The target is the surface antigen domain-containing protein from Acidocella aminolytica.

Target sequence: MSGIPTGVMTSGDWSAFQAAAQKLLGEMPSTLGQHQDWKGPSGASGTLTIERIYEKDDMPCRTLGSVFNTKTNPGTYQYKLNMCRDSKGEWKILS

Starting minibinder sequence: QFTFEIEVEYSGSNWEELFIAMDIFLVTISKILKALKKGKISKKKAKKLKKEAEKDFKKLLKKLQ

Co-folded model of the target and the binder:
Amino acid sequence: MSGIPTGVMTSGDWSAFQAAAQKLLGEMPSTLGQHQDWKGPSGASGTLTIERIYEKDDMPCRTLGSVFNTKTNPGTYQYKLNMCRDSKGEWKILS
Amino acid sequence: QFTFEIEVEYSGSNWEELFIAMDIFLVTISKILKALKKGKISKKKAKKLKKEAEKDFKKLLKKLQ
Repeated sequence: MSGIPTGVMTSGDWSAFQAAAQKLLGEMPSTLGQHQDWKGPSGASGTLTIERIYEKDDMPCRTLGSVFNTKTNPGTYQYKLNMCRDSKGEWKILS
Repeated sequence: QFTFEIEVEYSGSNWEELFIAMDIFLVTISKILKALKKGKISKKKAKKLKKEAEKDFKKLLKKLQ
């Protein structure tokens, strides 16, 4: 399925990351600073944290801060993901 | 170690395509950091390359939307 070469994260690592994000977003009510740790099969690990709670176009929105490390490169990596829940209850990453 | 922070602006619902773009960016940043640690590039050069990588990542995200 995932035939793309990876130097930092494997497809299993990304699946663990996504599962942590979905678990954190599914916990209600949402609280600033709420976090979820994750660990991937290749040794990558990190923490997702709710860093902002807001609304856009009447949708509930969150900023998830992601801090993680990988085994293949010991550097620390951060992404900030802005996500909103649509009318069907699905969390989507928005621009 | 350099820490990077990038805000992801992606309106699609396809997590796999987003992760592919994020992984490409991580690979690029990893190469820059390794070169910096080995003394092969300066801090100034590393910052320039990091900014170029961020620009390329944002461009890729726009194409995926």

All structures and binding effects described here are computed predictions, and none comes from a laboratory measurement.

The first design is T3H/S11W/S30Y. In the starting binder, our baseline, Thr3 rests on target Gln78, Ser11 shares a backbone hydrogen bond with target Ile93, and Ser30 hydrogen-bonds to target Asn73. So here's the result: the variant is predicted to bind about the same. Trp11 keeps the backbone bond and adds target Met59, Lys92, Leu94 and Ser95, while His3 moves to target Thr76 and Tyr30 stays against target Asn73. Touching more surface brings no evident benefit, and the baseline stands.

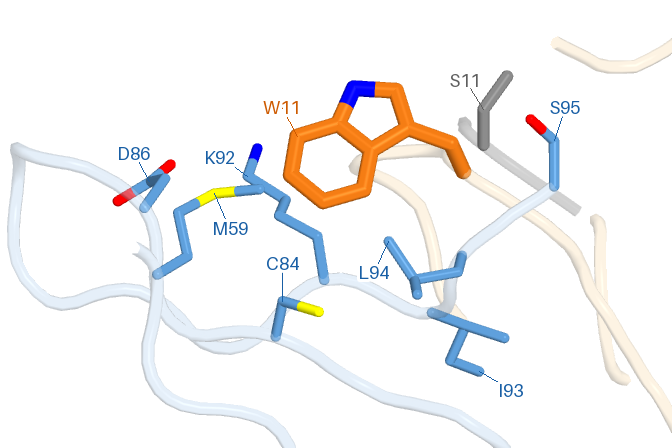
S11W near target Met59 and Lys92 to Ser95, with the old side chain gray, the new one orange and target residues blue. Dashes in these pictures mark polar contacts in a single prediction; the text counts only contacts that most of the models share.

Next is E5R/D23S/L26V. Glu5 forms a salt bridge with target Lys80, Asp23 contacts target Thr6, Met9 and Trp14, and Leu26 sits in a hydrophobic patch of target Val8, Trp14, Phe68, Tyr77 and Tyr79. If the binder takes on these substitutions, its predicted engagement is roughly preserved. The salt bridge goes, and Val26 reaches only target Val8 and Tyr77. New hydrogen bonds, from Ser23 to target Trp14 and from the Arg5 backbone to target Gln78, may compensate. The baseline stays.

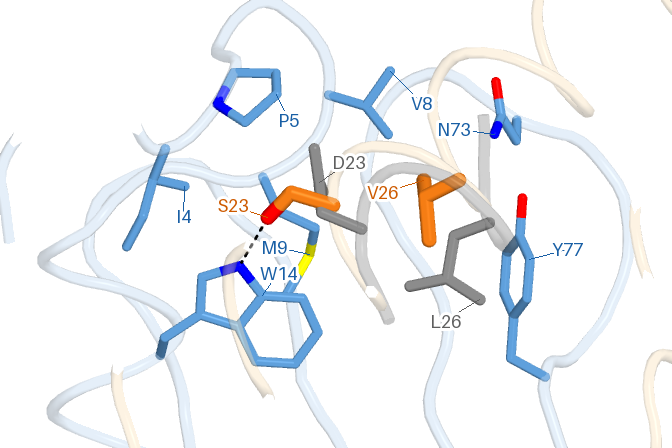
L26V and D23S, with target Val8, Met9, Trp14 and Tyr77.

In Q1M/Y10W/I20V, the original Gln1 grazes target Gly75 and Thr76, Tyr10 contacts target Ile93 and Leu94, and Ile20 meets target Ile4. Introduced into the binder, the trio leaves computed affinity essentially conserved. Met1 settles on target Thr76, Trp10 still lies against target Ile93, and Val20 loses contact. Small gains and losses plausibly cancel, and nothing is carried forward.

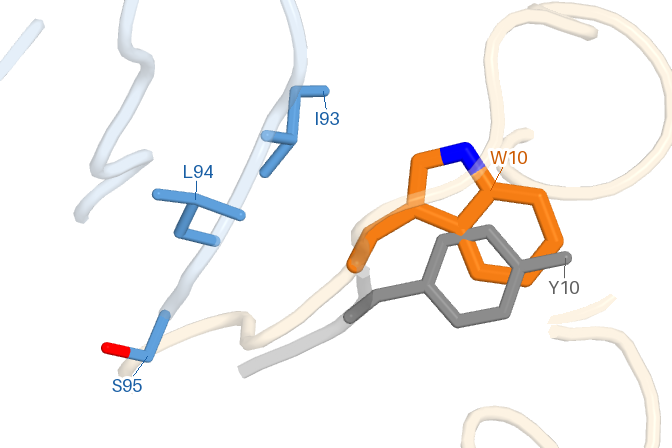
Y10W beside target Ile93, Leu94 and Ser95.

F2M/Y10E/K34R revisits Tyr10, along with Phe2, which brushes target Thr76, and Lys34, which brushes target Thr72 and Asn73. The prediction flags affinity as up, making this the new baseline. None of the new residues holds a steady contact. Instead the binder shifts: Ser13 gains a backbone bond to target Ile93, Trp15 reaches target Ala21 and Gln22, and Glu5 loses its salt bridge. The repositioning may be the benefit, but no single substitution can be credited.

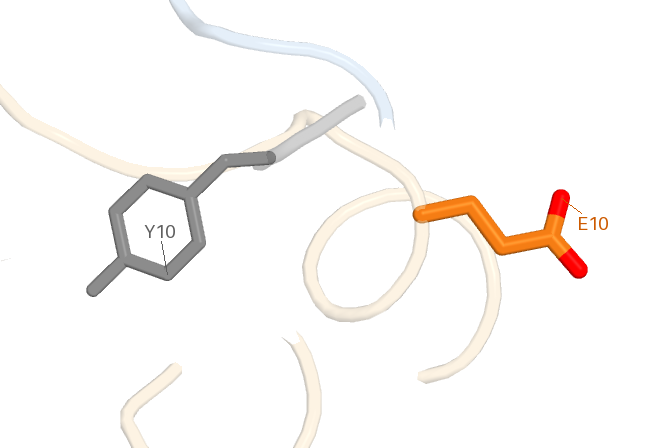
Y10E, with the old binder laid onto the new pose and no target residue close enough to draw.

S13D/L61V changes that newly bonded Ser13, plus Leu61, a second-helix residue that skims target Ile93 and Ser95. Our model estimates that the pair greatly diminishes binding, and it is dropped. The binder cannot be placed reliably, so there are no new contacts to read. A charge in the loop or weaker packing around the helix could be responsible.

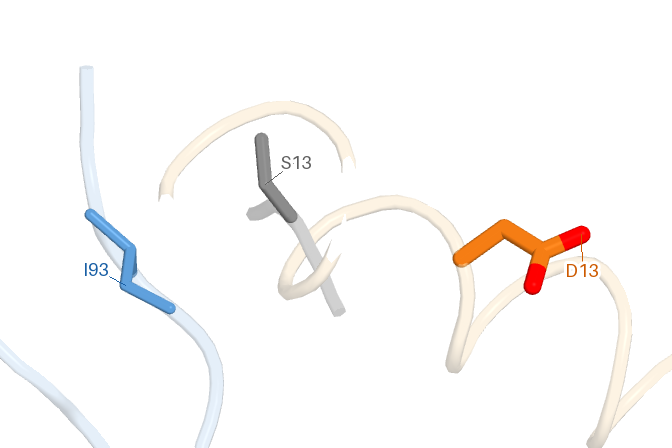
S13D near target Ile93, with the variant laid onto the earlier design's pose.

D23P/I29E/L61M alters Leu61 again, together with two first-helix residues: Asp23, hydrogen-bonded to target Trp14, and Ile29, resting on target Tyr77. With these on the binder, predicted binding is far down against the baseline, which stays. No dependable pose emerges. Proline lacks the amide hydrogen a helix needs, and glutamate puts charge where a hydrophobic contact was, so either is a reasonable suspect.

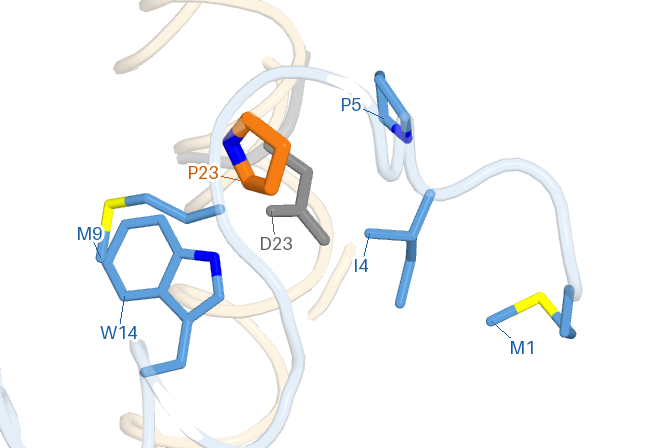
D23P, with target Ile4, Pro5, Met9 and Trp14.

In I6V/L26M/L33V, Ile6 and Leu33 have no steady contact in the baseline, while Leu26 touches target Val8, Trp14, Phe68 and Tyr77. Here's how this variant fares: it is predicted to bind better, and it becomes the baseline. The pose shifts, and Val6 pairs its backbone with target Gln78 and Lys80 while leaning on target Tyr79. Met26 keeps leucine's partners and adds target Met9 and Tyr79. The longer, flexible methionine may fit the patch in a way that lets the strands pair better, though the three substitutions are not separated.

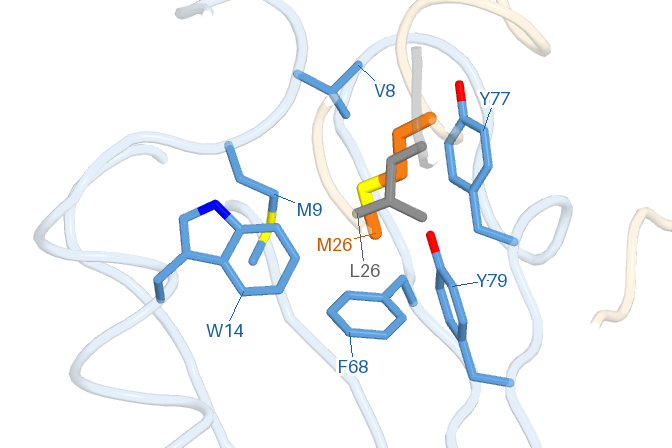
L26M among target Val8, Met9, Trp14, Phe68, Tyr77 and Tyr79.

I24Q/M26P replaces Ile24, which has no lasting target contact, and Met26, in the middle of that patch. If the binder takes on both, its engagement is expected to be severely impaired, so neither is kept. The model finds no convincing placement. Proline probably both distorts the helix and leaves the patch unfilled.

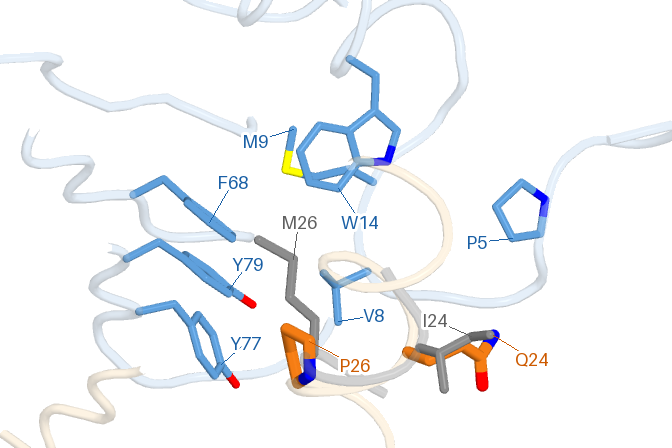
M26P and I24Q, with target Pro5, Val8, Trp14, Phe68, Tyr77 and Tyr79.

For E5R/S11R/V27L, Glu5 is once more bridged to target Lys80, Ser11 contacts target Ile93 and Leu94, and Val27 lies on target Gly7. Introduced together, these substitutions give a modelled affinity that is about the same, and the baseline holds. Arg5 touches target Gln78 without the bridge, Arg11 moves to target Ser95, and Leu27 only grazes target Thr6. E5R has now been tolerated twice, suggesting that the salt bridge is dispensable.

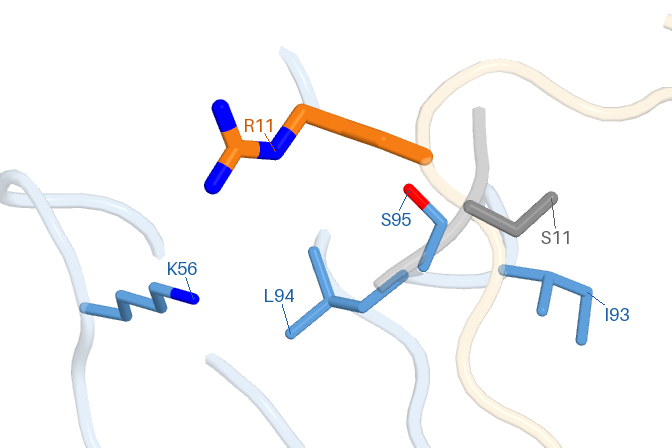
S11R near target Lys56, Ile93, Leu94 and Ser95.

E9P/I29G changes loop residue Glu9, which lies against target Asn82, and Ile29, against target Tyr77. The computed affinity registers as up, and both substitutions join the baseline. Pro9 and Gly29 hardly touch the target, but the binder's Met2 gains a backbone bond to target Thr76 and Phe4 meets target Tyr77, while its Val8 loses a bond to target Asn82. Proline may stiffen the loop, or glycine may make room for Phe4. Glycine usually destabilizes helices, so this is no general recipe.

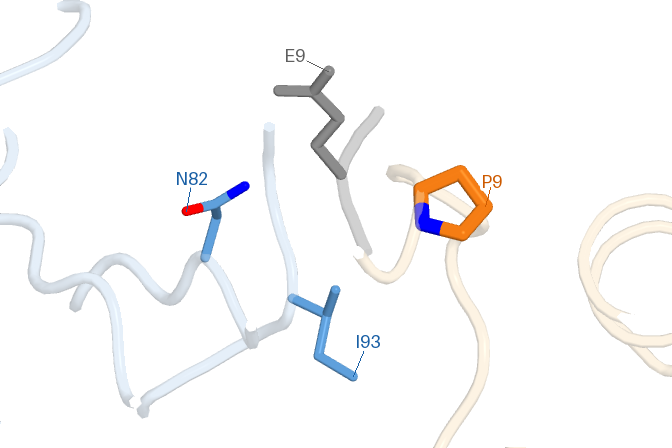
E9P beside target Asn82 and Ile93.

F4H/M22Y/M26D involves Phe4, backbone-paired with target Thr76 and Gln78, and two methionines that between them cover target Val8, Trp14, Phe17, Phe68, Tyr77 and Tyr79. Our model estimates a large loss of binding, and the baseline remains. No trustworthy pose results. Burying aspartate's charge among aromatic rings is probably costly, although a bulkier residue 22 or a more polar residue 4 could contribute.

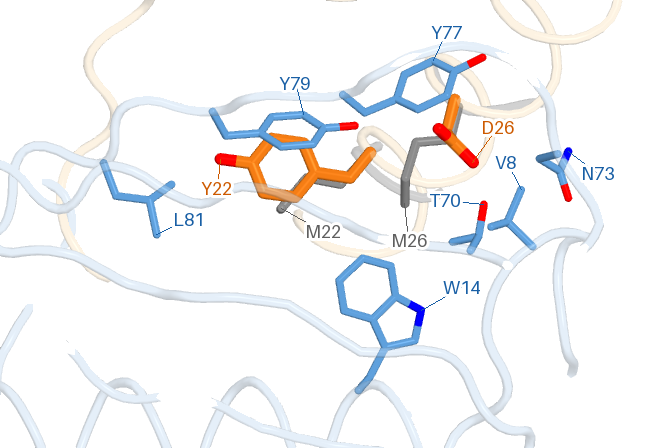
M22Y and M26D laid onto the earlier design's pose, with target Val8, Trp14, Tyr77, Tyr79 and Leu81.

Q1N/S13D changes two loop residues that currently make no steady target contact. With this pair on the binder, predicted binding is up against the baseline, and both are kept. Asn1 brushes target Gly75 and Thr76, while Asp13 forms a salt bridge with target Lys92 that may outweigh repulsion from nearby target Glu90. S13D also appears in the S13D/L61V design, so that earlier loss likely reflects L61V or the different baseline.

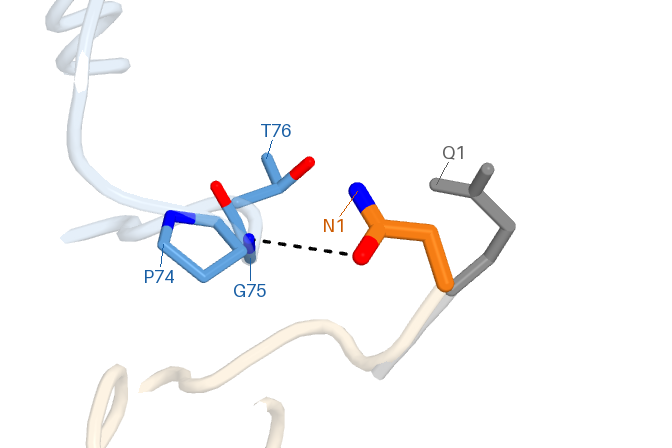
Q1N near target Pro74, Gly75 and Thr76.

K43L/K45E replaces two second-helix lysines, neither in steady contact with the target. The predicted affinity reads as flat, and the baseline is unchanged. Leu43 and Glu45 also stay clear of the target, which probably explains why altering their charge matters so little.

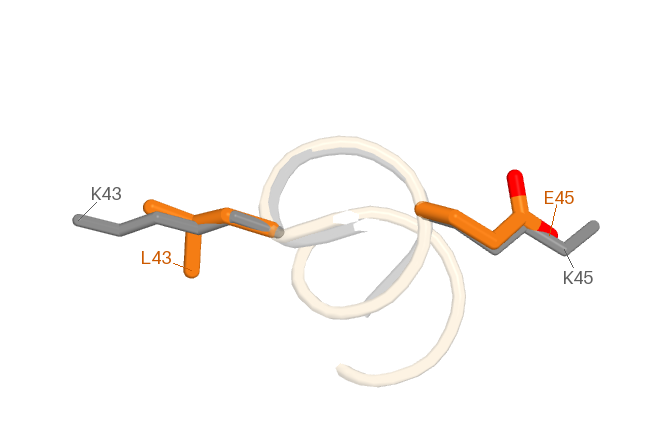
K43L and K45E, with no target residue close enough to draw.

In F4L/S30T/V33A, Phe4 lies on target Tyr77, Ser30 contacts target Asn73, Pro74 and Tyr77, and Val33 rests on target Pro74. Here's the verdict: the variant is predicted to bind far worse and is discarded. Leu4 retains phenylalanine's contacts and Thr30 still bonds to target Asn73, but neither Thr30 nor Ala33 holds target Pro74. The binder's Met2 and Thr3 also release target Thr76. This end of the interface may loosen, though the contacts do not fully explain so large a loss.

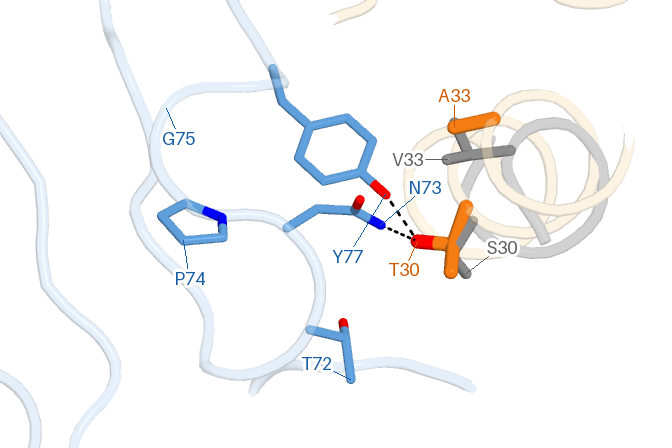
S30T and V33A, with target Thr72, Asn73, Pro74 and Tyr77.

F4P/E16A/V27I changes the strand-paired Phe4, Glu16, which has no steady contact, and Val27, on target Gly7. If the binder takes these on, its modelled engagement is badly impaired, so the baseline stays. Ile27 adds target Pro5, but the pose shifts, Pro4 loses contact, and Met2 and Thr3 lose their hold on the target strand. Proline cannot donate a backbone hydrogen bond, which likely breaks the pairing.

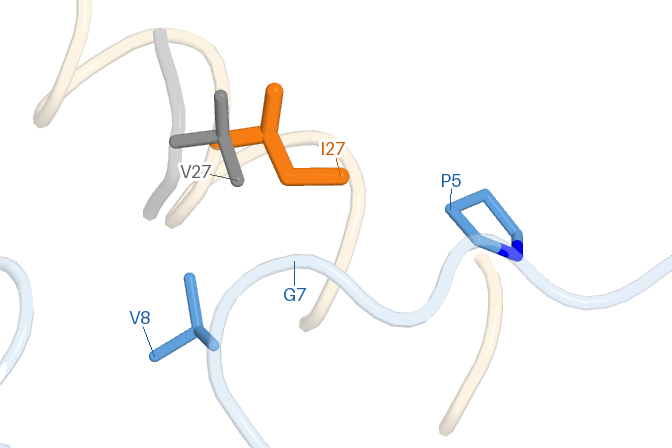
V27I beside target Pro5, Gly7 and Val8.

F4W/E10D/E16D returns to Phe4 and Glu16 and adds Glu10, which touches target Leu94 and Ser95. Introduced into the binder, the set compromises predicted affinity and is not kept. Trp4 preserves the backbone pairing and Asp10 gains hydrogen bonds to target Ser95, while Thr3 slips off target Thr76. The larger ring may crowd the strand, but the contacts offer no clear cause.

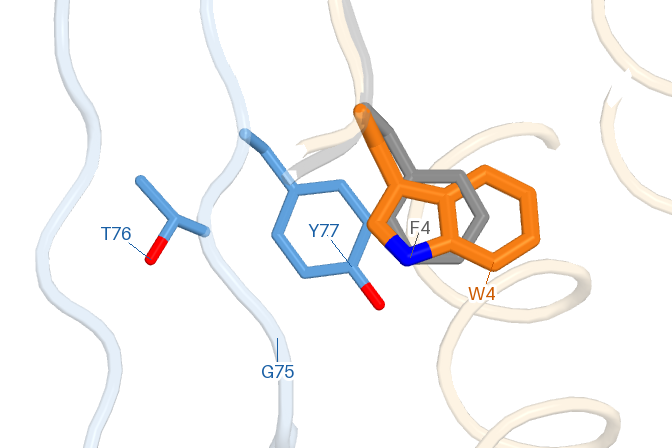
F4W with target Gly75, Thr76 and Tyr77.

F4K/F57S replaces two aromatics, Phe4 on target Tyr77 and Phe57 on target Tyr79. Our model estimates that this sharply diminishes binding, and the baseline is retained. Ser57 still touches target Tyr79 and hydrogen-bonds to it, but the binder shifts, Lys4 has no steady contact, and the start of the strand disengages. Losing both rings probably removes hydrophobic support that a hydrogen bond cannot replace.

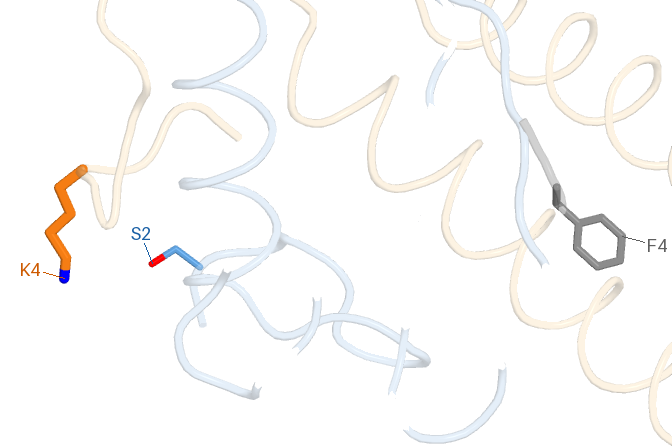
F4K near target Ser2, with the old binder laid onto the new pose.

The best design overall combines F2M/Y10E/K34R, I6V/L26M/L33V, E9P/I29G and Q1N/S13D. It is predicted to bind far better than the start, with a confidently modelled interface.

Final sequence: NMTFEVEVPESGDNWEELFIAMDIFMVTGSKIVRALKKGKISKKKAKKLKKEAEKDFKKLLKKLQ

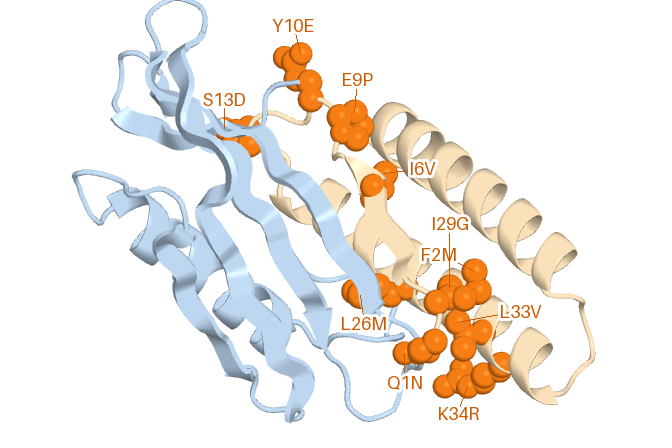
The final complex, with the target pale blue, the binder pale orange and side chains that differ from the start as orange spheres.

The predictions favor a binder that pairs the backbone of residues 2 to 8 with the target strand from Thr76 to Lys80. Valine suits binder position 6, and phenylalanine is the safest choice at 4: every design replacing it fares worse, although always alongside other substitutions.

They also favor a hydrophobic helix face over the target's aromatic patch. The binder's Phe19, Met22 and Met26 together cover target Trp14, Phe17, Phe68, Tyr77 and Tyr79, with Phe25 and Phe57 also on target Tyr79 and Trp15 on target Gln18, Met83 and Ile93. At the edges, the favored design has Asp23 bonding to the backbone of target Val8 and Met9, Ser30 and Val33 against the target's Asn73 and Pro74 loop, and Asp13 beside target Lys92.

Binder positions 5, 11, 43 and 45 appear tolerant. The predictions argue against proline within the paired strand or the contacting helix, though it is accepted at loop position 9, and against charged or polar side chains where the binder covers the target's aromatic rings.